Target, a DUF2283 domain-containing protein from Candidatus Methanodesulfokores washburnensis: MVQKTDTLLKIDVEGLLRTIEERYRINIPRKVVMMDYDEETGSLFIKFMHEDIAEGEPTEDGLVIFHFSRNGDIVAVEITDISLL

Starting minibinder: SVYYEKSSTVKFGNDVTFTITAPYAIDAVLLKDKNRWMGFAAGEEEFTANGKEFTIRVEREGNTLIVTIEHDGETKEERFDLPPEQ

The site centred on target strand residues V33 to D38, flanked by K47 and H50 on one side and by the helical T7, L8 and L9 on the other. The binder's fourth strand lay alongside this target strand, with W37, G39 and A41 forming backbone hydrogen bonds to the target's Y37, M35 and V33, respectively. All structures and changes in binding described here were computed by a model, and none was measured.

## Round 1

The first substitutions were R36→K/M38→E/E45→Q. Binder R36 formed a salt bridge with target D36, and M38 rested against that same aspartate. E45 paired with the target's K47 and hydrogen-bonded to its H50.

The variant came out far behind the starting design in the prediction, with no reliable pose. Neutralising E45 or placing an acid beside target D36 could each have upset the charge pairing.

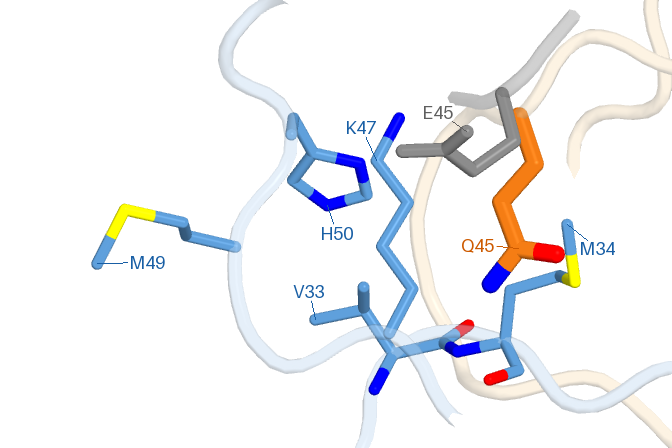
Binder E45→Q near target M34, K47 and H50, with the old side chain gray, the new one orange and target residues blue. These views use one predicted model apiece and draw its polar contacts as dashes; the description keeps to bonds found in a majority of the models.

## Round 2

In E5→A/P23→S/E45→D, binder E5 had sat near the like-charged target D6, P23 had no steady contact, and E45 had bridged to target K47.

By the model, this design was less likely to bind, and its position on the target was uncertain. Aspartate keeps the charge of glutamate but is one carbon shorter, so it may have reached K47 poorly.

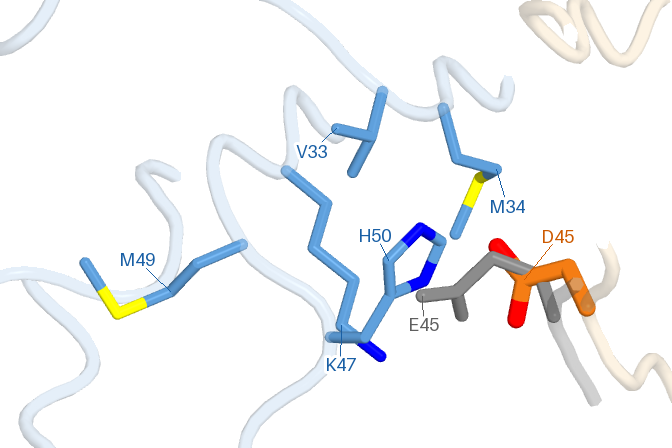
Binder E45→D with target M34, K47 and H50.

## Round 3

E5→D/N35→E/E45→D shortened the acids facing target D6 and K47. It also replaced the loop residue N35, which hydrogen-bonded to target E40 and to the backbone of target E39.

The prediction put it far behind, without a dependable complex. A new glutamate beside two target glutamates would be expected to repel them, although the shortened acids may also have contributed.

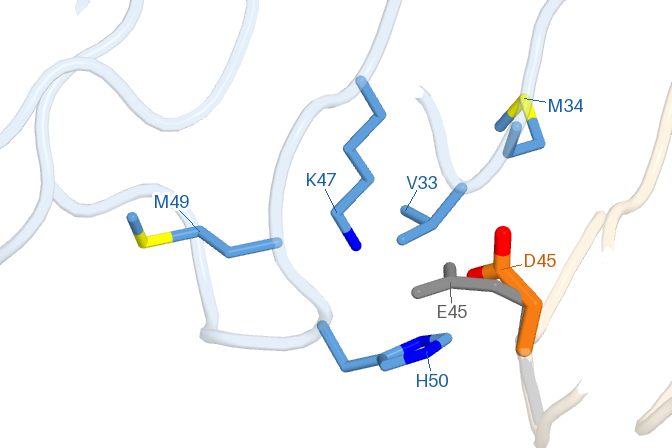
Binder E45→D beside target K47, M49 and H50.

## Round 4

L30→F/N35→H/M38→H introduced three rings. Binder L30 had nestled against target L8 and L9, N35 against E39 and E40, and M38 against D36.

Binding was much less likely according to the model, which could not place the variant with confidence. Rigid rings may have fitted these spots poorly, but no single substitution could be blamed.

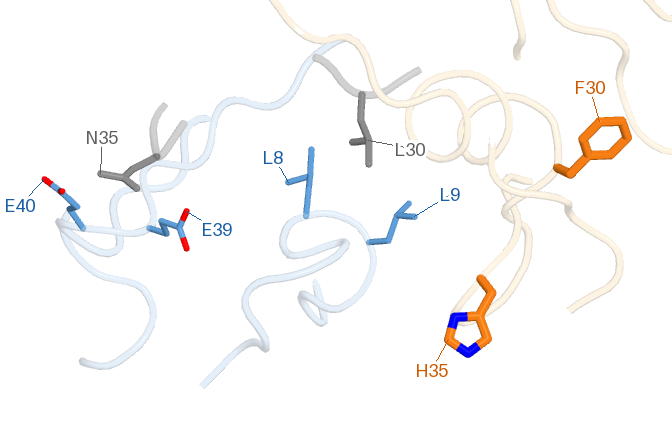
Binder N35→H and L30→F with target L8, L9, E39 and E40.

## Round 5

Next came L30→R/A41→V/E44→F. Binder L30 touched the target's leucine pair, A41 lay against target V33, and E44 made a backbone hydrogen bond to target H50.

This combination fell far behind in the prediction and yielded no trustworthy pose. Arginine brought charge to a nonpolar patch, and the branched valine may have crowded the strand pairing.

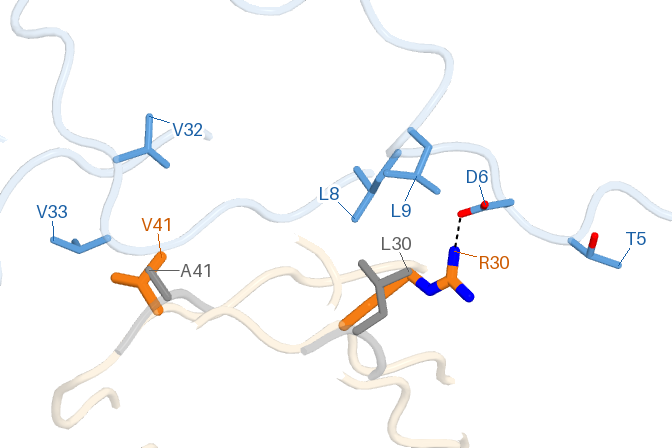
Binder L30→R and A41→V with target L8, L9, V32 and V33.

## Round 6

F40→W/A41→F/E45→Y placed large aromatics where binder F40 had met target M34, A41 had met V33, and E45 had met K47 and H50.

The model rated the design less likely to bind and left its placement unresolved. Tyrosine could not supply the salt bridge to K47, and the added bulk may have been hard to accommodate.

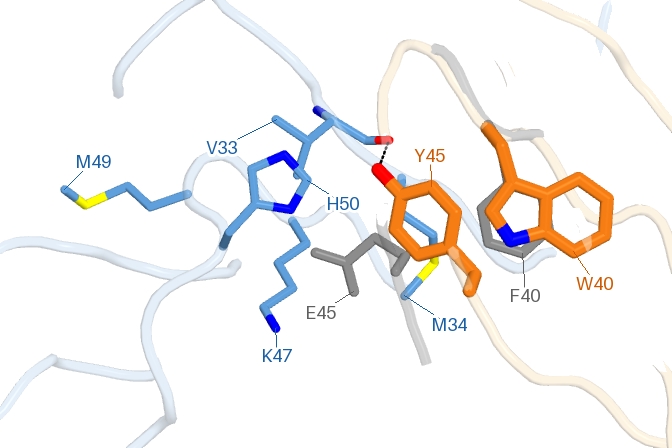
Binder E45→Y and F40→W with target M34, K47 and H50.

## Round 7

E5→S/R36→E/E45→S removed the acid near target D6 and altered the binder's salt-bridge partners for target D36 and K47.

It came out far behind in the prediction, again lacking a reliable pose. Neither ion pair could form, and position 36 now carried the same charge as its former partner, which probably outweighed any relief near D6.

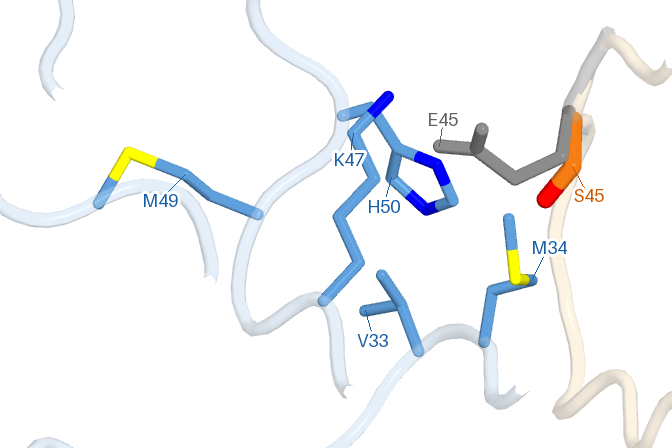
Binder E45→S with target M34, K47 and H50.

## Round 8

R36→S alone changed the binder arginine that lay along target D36 and paired with its charge.

The model judged the variant much less likely to bind and found no convincing arrangement. This loss could be assigned to one position. Short, neutral serine presumably replaced neither the arginine's salt bridge nor its packing.

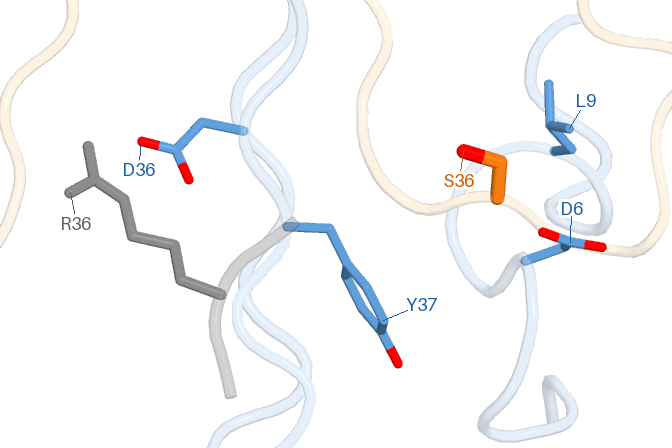
Binder R36→S with target D36 and Y37.

## Round 9

E44→S replaced a glutamate on the binder's fifth strand whose contact was a backbone hydrogen bond to target H50.

The two designs were about level in the prediction. S44 kept the same bond, suggesting that the glutamate side chain contributed little. The starting design remained the running best.

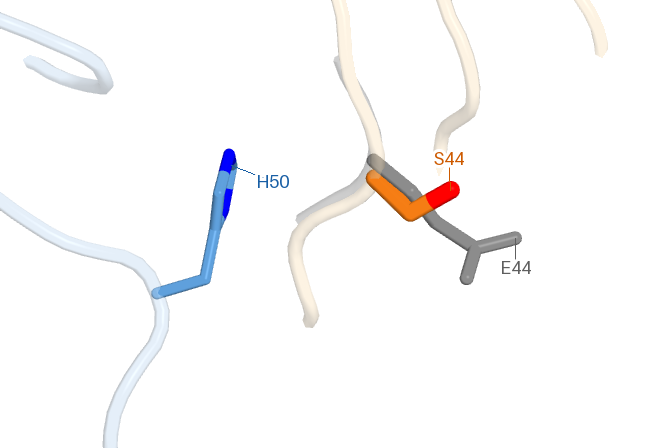
Binder E44→S with target H50.

## Round 10

In L30→M/A42→L/E46→T, binder L30 had contacted target L8 and L9, A42 had only grazed target H50, and E46 had no consistent partner.

This variant came out ahead in the prediction and became the running best, carrying all three substitutions forward. M30 touched L8 but no longer L9, L42 still only brushed H50, and T46 made no steady contact. Flexible, nonpolar methionine was a plausible match for the leucine patch, but the contacts did not explain the gain.

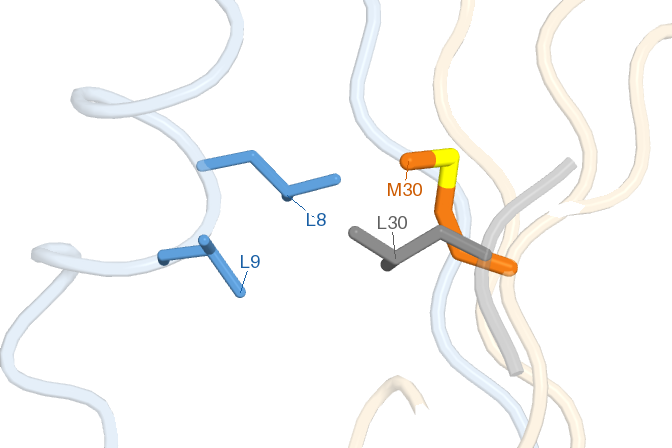
Binder L30→M with target L8 and L9.

## Round 11

A25→K/K32→R/G39→F followed. Binder A25 and K32 had no steady target contacts, while G39 bonded to target M35 through its backbone.

By the model, the design was more likely to bind, and it took over as the running best. The pose shifted. F39 kept the backbone bond and packed against target V32, V33 and M35, and binder W37 pressed against target T7. K25 and R32 found no steady partners. The phenyl ring probably helped by covering nonpolar surface that glycine had left bare, though it was not tested alone.

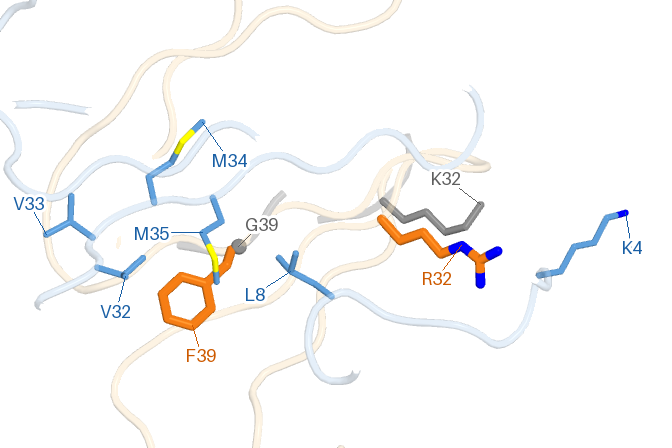
Binder G39→F and K32→R with target V32, V33 and M35.

## Round 12

R36→Y/W37→H/F39→S altered the binder's pairing strand. R36 had bridged to target D36, and F39 had covered V32, V33 and M35. W37 had touched target D6, T7, L8 and Y37 and hydrogen-bonded to E39.

The variant landed far behind the running best in the prediction, with no credible pose. Giving up the salt bridge and much of the nonpolar packing at once was the likely cause.

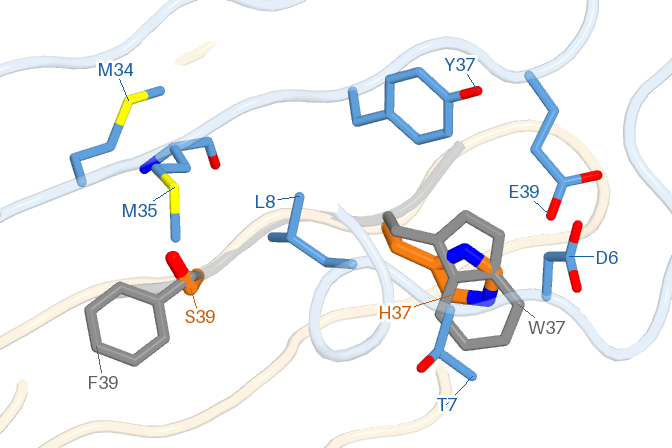
Binder W37→H and F39→S with target L8, M35, Y37 and E39.

## Round 13

The single substitution W37→V removed the large ring that lay among target D6, T7, L8 and Y37, along with its hydrogen-bond donor for target E39.

The model found this design more likely to bind, making it the running best. V37 kept the backbone bond to Y37 and packed against D6, L8 and E39. Elsewhere, binder R32 formed a salt bridge with target E39, and P23 met target L9. Valine suits strands, and its smaller size may have let neighbouring residues settle onto the target.

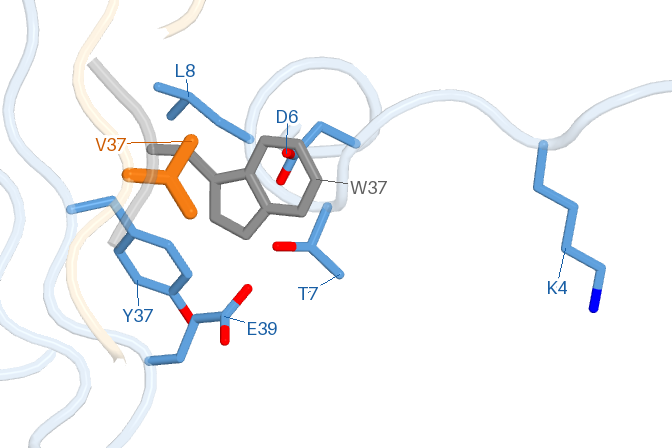
Binder W37→V with target D6, L8, Y37 and E39.

## Round 14

In E5→G/P23→V/M30→I, binder E5 had skimmed target residues Q3 to D6, P23 had rested on target L9, and M30 had spanned D6, L8 and L9.

The predicted likelihood of binding was essentially unchanged, and the running best stood. G5 had no steady contact, V23 only grazed L9, and I30 packed on L9 alone. This edge seemed tolerant, although gains and losses may have cancelled.

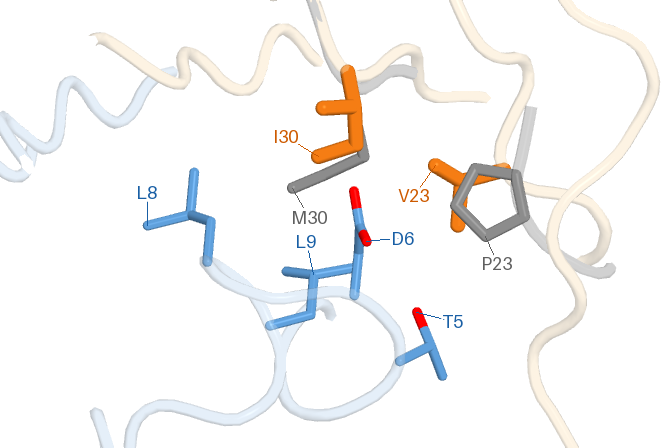
Binder M30→I and P23→V with target D6, L8 and L9.

## Round 15

Y3→W/R36→K/L42→K replaced a binder tyrosine with no steady contact, the arginine paired with target D36, and a leucine that brushed target H50.

The design came out behind in the prediction. W3 packed on target L9, while binder P23 lost that contact, and K42 made a backbone hydrogen bond to H50. K36 kept the salt bridge but packed against target D38 instead of D36. Lysine may have been an imperfect stand-in for arginine's broad, flat charged group, though the other substitutions could also have been responsible.

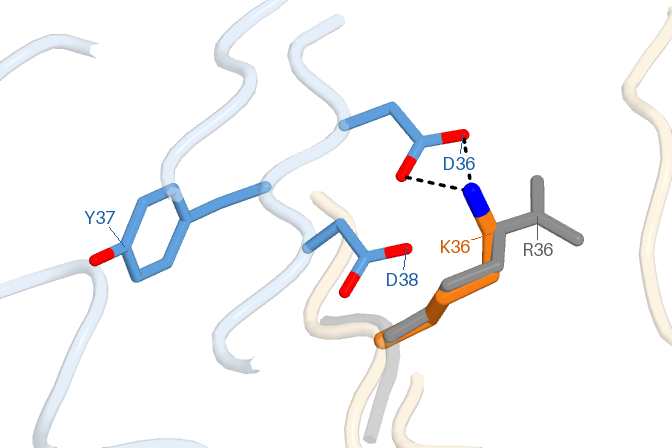
Binder R36→K with target D36, Y37 and D38.

## Round 16

In Y3→Q/E5→H/R36→L, binder Y3 had lacked a steady partner, E5 had lightly touched the target's N-terminal loop, and R36 had paired with target D36.

Binding was less likely by the model. Q3 made no steady contact, H5 hydrogen-bonded to target D6, and L36 lay against target D38. The lost salt bridge probably cost more than the new hydrogen bond returned.

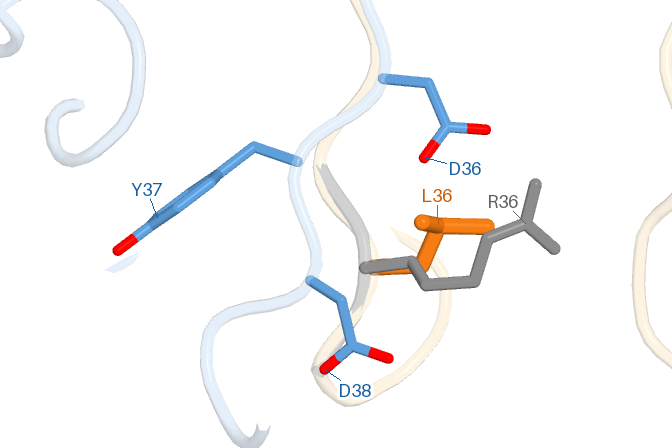
Binder R36→L with target D36, Y37 and D38.

## What the predictions favored

The best design overall came from round 13 and carried A25→K/L30→M/K32→R/W37→V/G39→F/A42→L/E46→T. It came out far ahead of the starting design in the prediction, with a confidently modelled interface.

Final sequence: SVYYEKSSTVKFGNDVTFTITAPYKIDAVMLRDKNRVMFFALGEETFTANGKEFTIRVEREGNTLIVTIEHDGETKEERFDLPPEQ

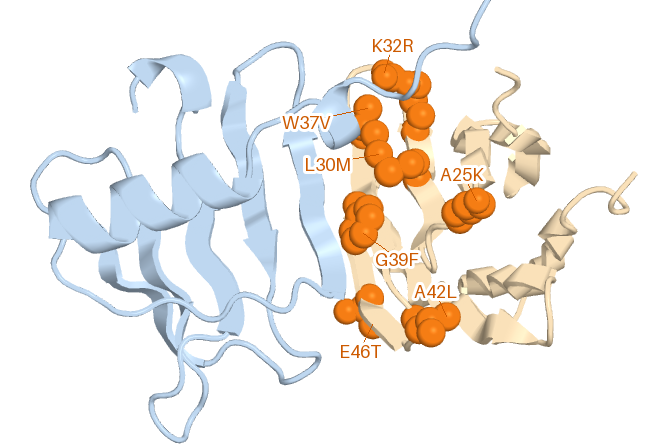
The whole final complex, with the target pale blue, the binder pale orange and side chains that differ from the start as orange spheres.

The predictions favored a binder strand paired with the target's, bonding through the backbone at binder positions 37, 39 and 41. Compact valine was preferred to tryptophan at 37. The best design had phenylalanine at 39 over target V32 and M35, F40 against target M34, and a small alanine at 41. Nonpolar residues at binder positions 23, 26 and 30 covered the patch around target L8 and L9.

Complementary charges flanked this packing, with binder R36 at target D36, E45 at K47, and R32 at E39. Arginine at 36 had the firmest support, since every variant without it fell behind, including a single substitution. Variants lacking E45 also fell behind, though always alongside other changes. Position 44 accepted serine.

On similar evidence from combined substitutions, the predictions argued against acids at binder positions 35, 36 or 38, which face the target's acidic stretch. They also disfavored designs with arginine or phenylalanine at 30, or with a larger side chain at 41.